Biochemist: The site on this RelE/ParE family toxin, from a Parcubacteria type II toxin-antitoxin system, is mostly helical and mixes greasy side chains with charged ones. How can a minibinder cover the former without leaving the latter buried and unpaired?

The target sequence is: MFEISFDSRALKDLQTIPRQSALLLSKVLAIMEGNPFAPELRVKKLEDPLVGYRVRKGDYRILFEVVGKKVFVYAIRHRKDAYR

The 77-residue starting binder is: SGEERRELRRLRKEFKKGLEEAKRLARELGINPKKSPILIAFGILDREGNIEDLKEASKVLNAKIASLKKRVEEARQ

Structural biologist: The binder meets that surface mainly with its second and third helices. Every structure and binding effect here is computed, not measured.

Biochemist: The starting design is our baseline. Its Leu45 rests against target Arg19, Ala22 and Leu23, and its Asp53 forms a salt bridge with that arginine. What do L45V and D53E do together?

Structural biologist: The variant underperforms badly in silico, and no reliable complex emerges. Shortening the leucine may loosen packing, or lengthening the acid may misalign the bridge, but the effects can't be separated.

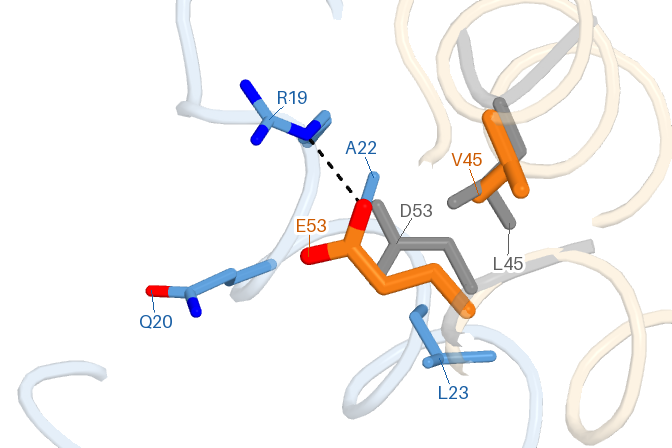
Binder substitutions L45V and D53E near target Arg19, Ala22 and Leu23, with old side chains gray, new ones orange and target residues blue. These views use one predicted model apiece and draw its polar contacts as dashes; only those that persist from model to model count as bonds in the text.

Biochemist: Ile44, on the binder's second helix, touches target Arg19 and Ala22. What about I44K?

Structural biologist: It is expected to be a much weaker binder. Its placement is uncertain, but lysine would plausibly put a positive charge beside Arg19 while giving up compact hydrophobic packing.

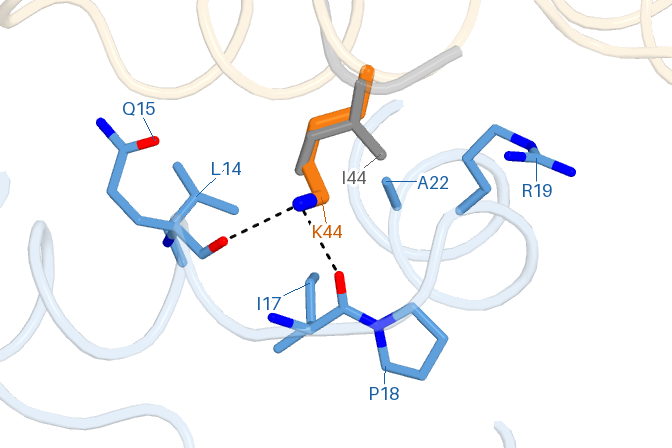
Binder I44K beside target Leu14, Arg19 and Ala22.

Biochemist: And I44Y, at the same spot?

Structural biologist: That also underperforms heavily in silico, without a dependable docking arrangement. Tyrosine is uncharged, so size or shape probably matters here too.

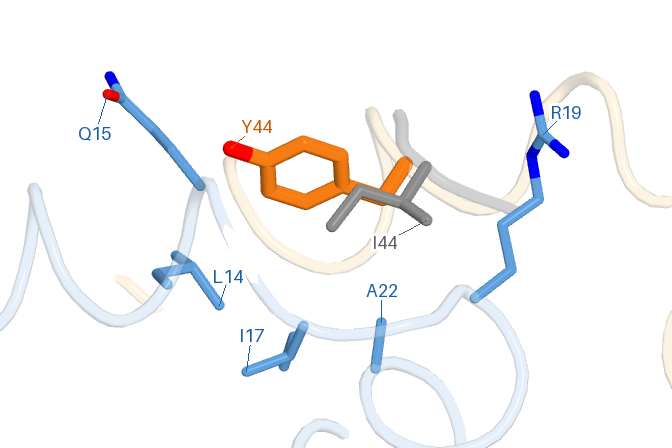
Binder I44Y with target Ile17, Arg19 and Ala22.

Biochemist: On that helix, Pro37 meets target Phe6, and Ile40 meets target Leu11, Leu14 and Gln15. How does P37L with I40Q fare?

Structural biologist: It is expected to be a weaker binder. Leu37 keeps Phe6 and adds target Leu14, Leu29, Val73 and Ile76, but Gln40 retains only Leu11. Binder Lys35 loses target Leu11, and binder Ile44 trades target Arg19 for Leu14. A polar amide among leucines may cost more than the added packing returns, though either substitution could be responsible.

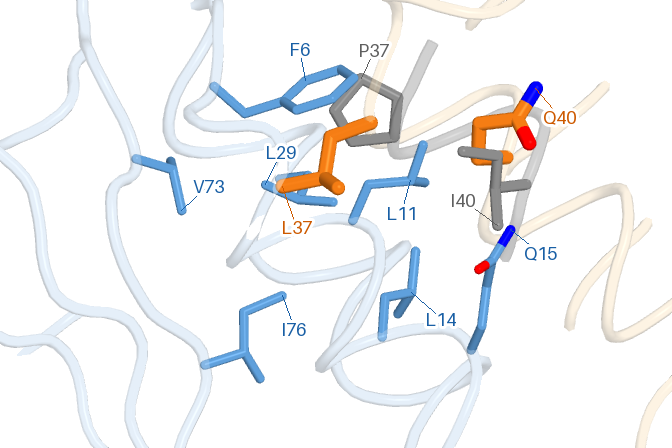
Binder P37L and I40Q among target Phe6, Leu11, Leu14 and Leu29.

Biochemist: Binder Glu48, late in the second helix, lies against target Arg19. What happens with E48N?

Structural biologist: This variant outperforms in silico and becomes the baseline. Asn48 still touches Arg19, while binder Ile44 no longer does. The contacts don't explain the gain.

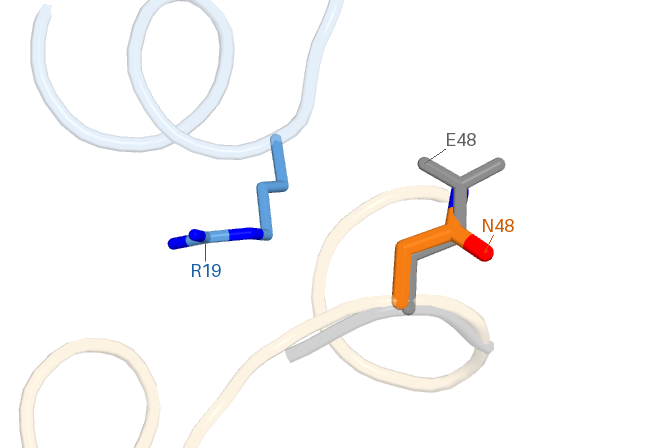
Binder E48N next to target Arg19.

Biochemist: In the binder's third helix, Glu56 contacts target Leu23 and forms a salt bridge with target Lys27. What does E56P do?

Structural biologist: It underperforms by a wide margin in silico. Pro56 keeps the Leu23 contact and binder Pro37 reaches target Leu29, but the bridge is gone. Proline also lacks a backbone amide hydrogen, so it likely disturbs the helix.

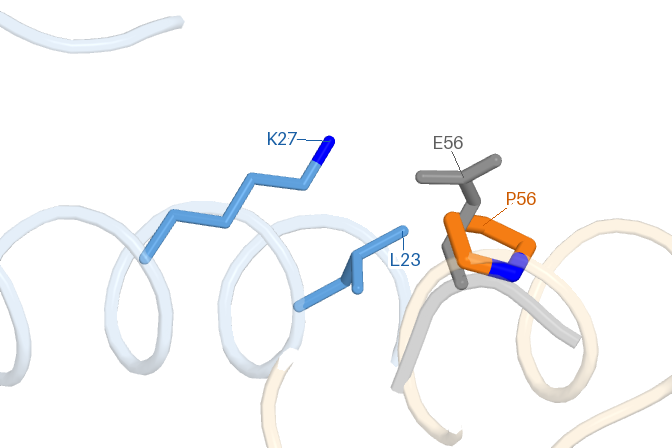
Binder E56P facing target Leu23 and Lys27.

Biochemist: Asp53, on the same helix, both leans on target Arg19 and pairs with its charge. How about D53I?

Structural biologist: A far weaker binder is expected. Ile53 touches target Arg19, Gln20 and Leu23, and binder Asn48 gains a backbone hydrogen bond to Arg19, while binder Ile40 loses target Gln15. The new contacts apparently can't replace the salt bridge.

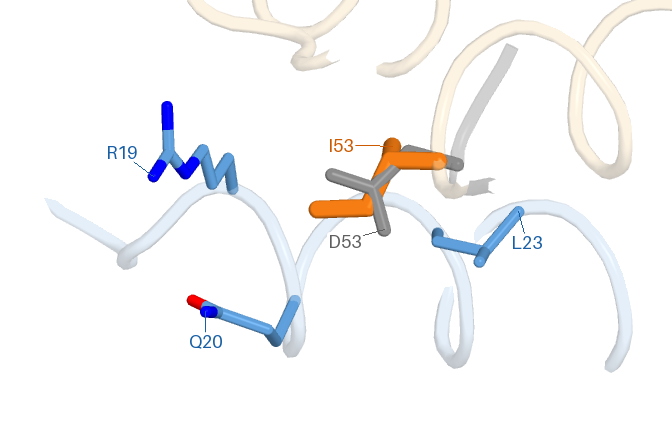
Binder D53I near target Arg19, Gln20 and Leu23.

Biochemist: Asn50, in a binder loop, only grazes target Arg19. What comes of N50T?

Structural biologist: It performs about level with the baseline in silico and isn't kept. Thr50 makes fuller contact with Arg19, to no evident benefit.

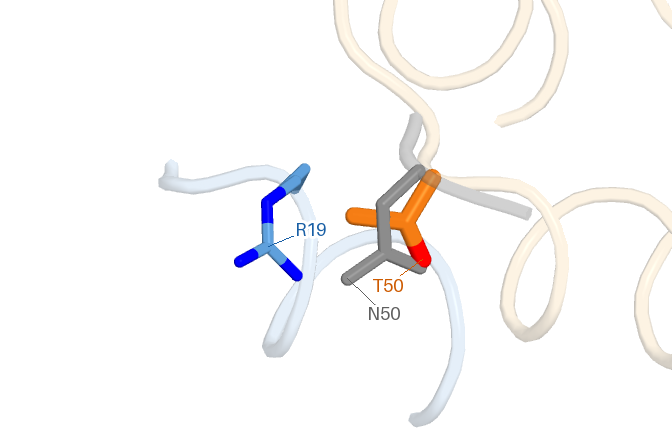
Binder N50T beside target Arg19.

Biochemist: Binder loop residue Lys34 brushes target Gln15, and Phe42, on the second helix, sits against target Ser26. What of K34Y plus F42W?

Structural biologist: The pair underperforms severely in silico, leaving no trustworthy model of the complex. Either new ring system might crowd the interface, but neither can be singled out.

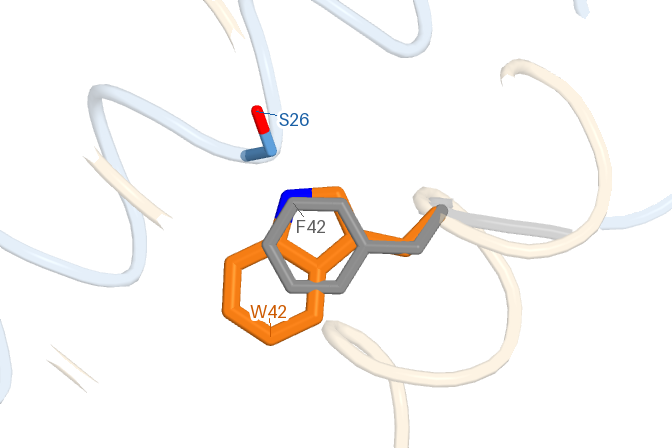
Binder F42W next to target Ser26.

Biochemist: Back at binder Glu56, with its contacts to target Leu23 and Lys27, what does E56Q do?

Structural biologist: Predicted binding is essentially unchanged, and the baseline keeps glutamate. Gln56 touches both residues and hydrogen-bonds to Lys27. The charge therefore seems dispensable, which suggests proline's trouble lies in its backbone or in offering Lys27 no polar partner.

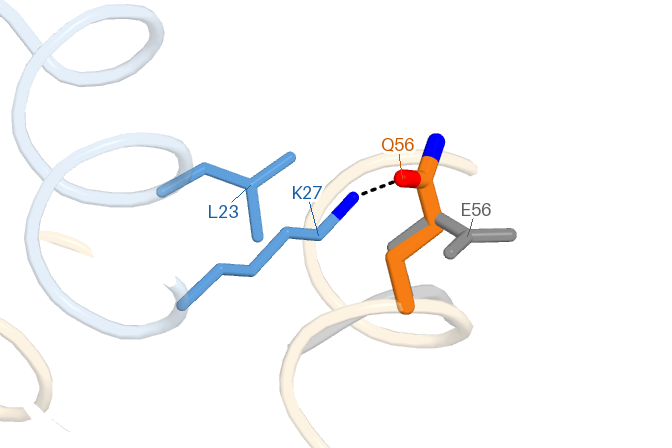
Binder E56Q with target Leu23 and Lys27.

Biochemist: In this baseline, binder Ile44 rests on target Ala22. How does I44F compare?

Structural biologist: It is expected to be a much weaker binder, with no well-defined bound position. Phenylalanine lacks tyrosine's hydroxyl and still fares poorly, so the space probably suits a compact aliphatic group.

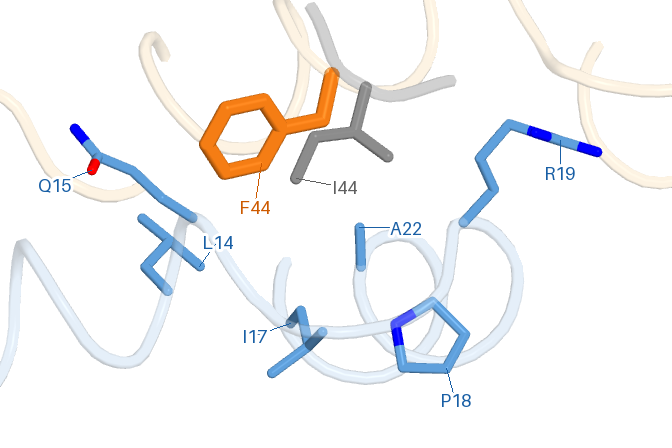
Binder I44F among target Leu14, Ile17, Arg19 and Ala22.

Biochemist: Binder Asn48 contacts target Arg19. What about N48Y?

Structural biologist: In silico, it underperforms sharply. Tyrosine can stack against arginine, but no convincing complex appears here. The ring may simply be too bulky.

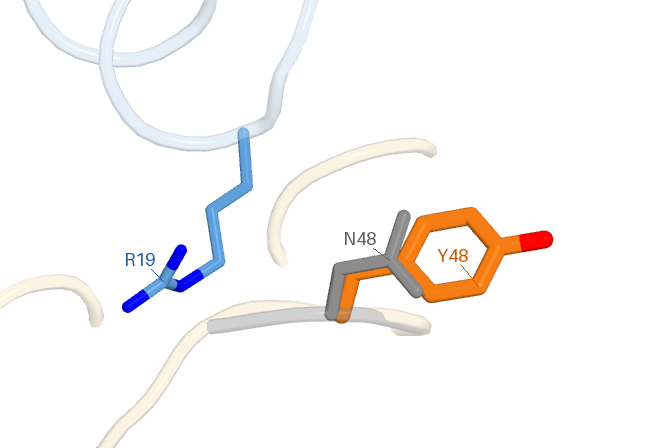
Binder N48Y near target Arg19.

Biochemist: Ala41, on the binder's second helix, scarcely reaches target Ala22 and Ser26, and binder Asn50 still skims target Arg19. What if A41L comes with N50T?

Structural biologist: This is expected to be a stronger binder, and both substitutions enter the baseline. Leu41 nestles among target Leu14, Ala22, Leu25 and Ser26, and Thr50 meets Arg19. Binder Pro37 gains target Leu11, while binder Phe42 leaves Ser26. Since N50T alone is neutral, the gain probably comes from leucine filling a largely hydrophobic hollow.

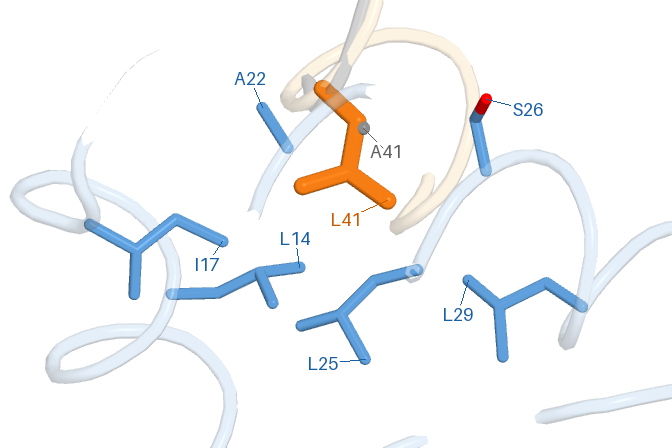
Binder A41L among target Leu14, Ala22, Leu25 and Ser26.

Biochemist: Binder Asp53 still bridges to target Arg19. What follows from D53K?

Structural biologist: The variant greatly underperforms the new baseline in silico. Lys53 makes only glancing contact with target Leu23, and binder Thr50 loses Arg19. An attraction has likely become a repulsion.

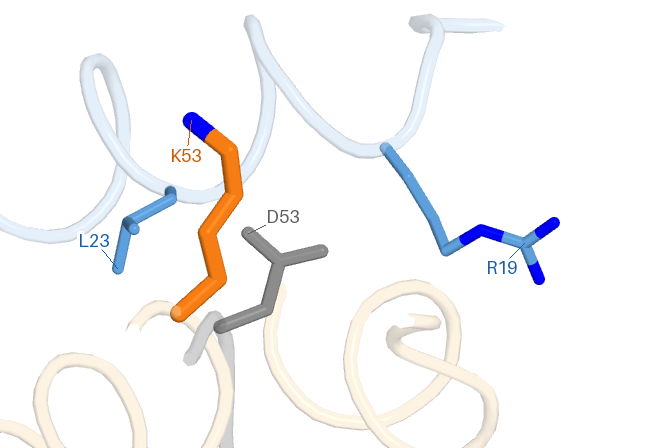
Binder D53K near target Arg19 and Leu23.

Biochemist: Ile38, on the binder's second helix, touches target Ser26. How does I38V fare alongside D53N, at that same salt bridge?

Structural biologist: Together they are expected to give a far weaker binder. Val38 contacts target Leu29 instead, Asn53 just brushes target Leu23, and binder Thr50 again loses Arg19. Losing the bridge fits the other results at position 53, although the valine may contribute.

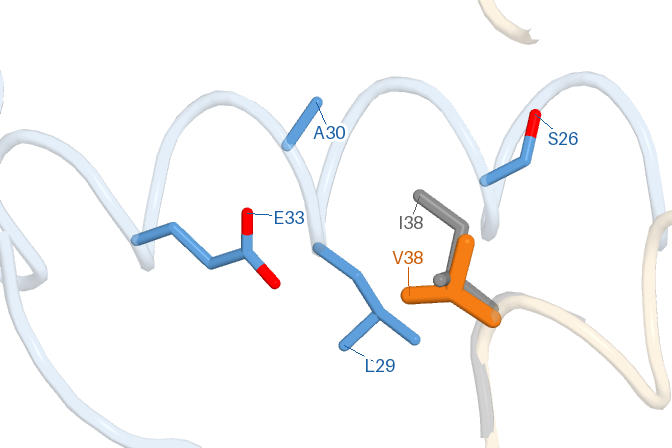
Binder I38V beside target Ser26, Leu29 and Ala30.

Biochemist: Binder Leu41 contacts target Leu14, Ala22, Leu25 and Ser26, while Lys64, on the third helix, pairs with target Glu33. What about L41A with K64R?

Structural biologist: That underperforms substantially in silico. Arg64 preserves the salt bridge and binder Ile44 regains target Arg19, but Ala41 reaches only Ala22. The emptied hollow is the likelier cause, though a cost from arginine can't be excluded.

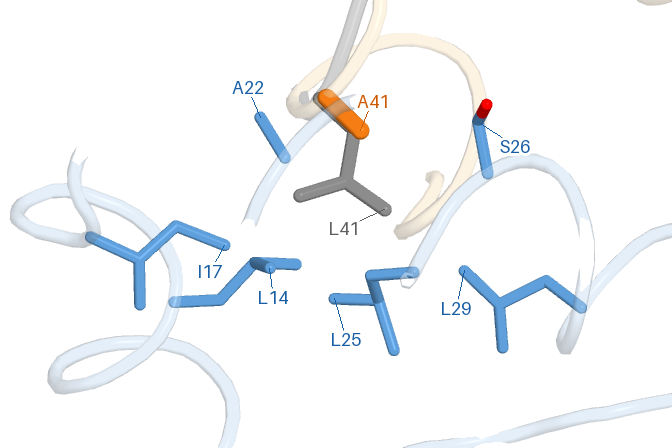
Binder L41A with target Leu14, Ala22, Leu25 and Ser26.

Biochemist: Binder Asn48 remains against target Arg19. What does the reversion N48E do?

Structural biologist: It roughly matches the baseline in silico, so asparagine stays. Glu48 touches Arg19, as binder Ile44 now does again. Asparagine's earlier advantage seems to depend on the surrounding sequence.

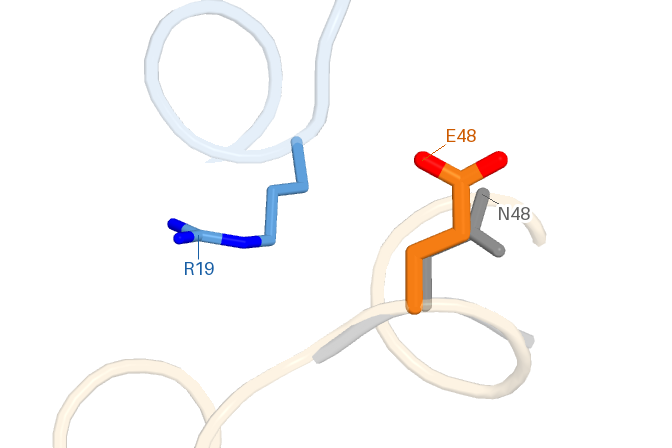
Binder N48E beside target Arg19.

Biochemist: Which design is best overall?

Structural biologist: The one carrying A41L, E48N and N50T. It is expected to be a much stronger binder than the starting design, and its interface is modelled with confidence.

Its sequence is: SGEERRELRRLRKEFKKGLEEAKRLARELGINPKKSPILILFGILDRNGTIEDLKEASKVLNAKIASLKKRVEEARQ

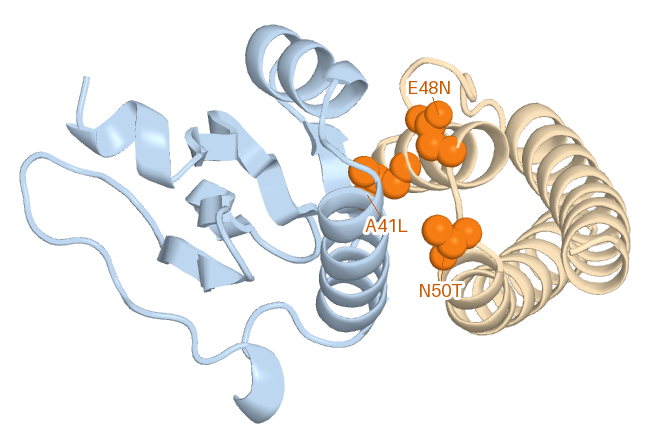
The final complex, with the target pale blue, the binder pale orange and the side chains from A41L, E48N and N50T as orange spheres.

Biochemist: So what does this target want from a binder?

Structural biologist: The predictions favor an aliphatic face on the binder's second helix. Leu41 fills the space among target Leu14, Ala22, Leu25 and Ser26, flanked by binder Pro37, Ile38, Ile40, Ile44 and Leu45. They also favor aspartate at binder position 53, paired with target Arg19.

Binder position 56 accepts glutamate or glutamine opposite target Lys27, position 48 asparagine or glutamate in the final setting, and position 50 asparagine or threonine. Binder Lys64 pairs with target Glu33, though no variant isolates its value.

The predictions disfavor aromatic rings or lysine at binder position 44, tyrosine at 48, proline at 56, and giving up the acid at 53, even in exchange for more packing.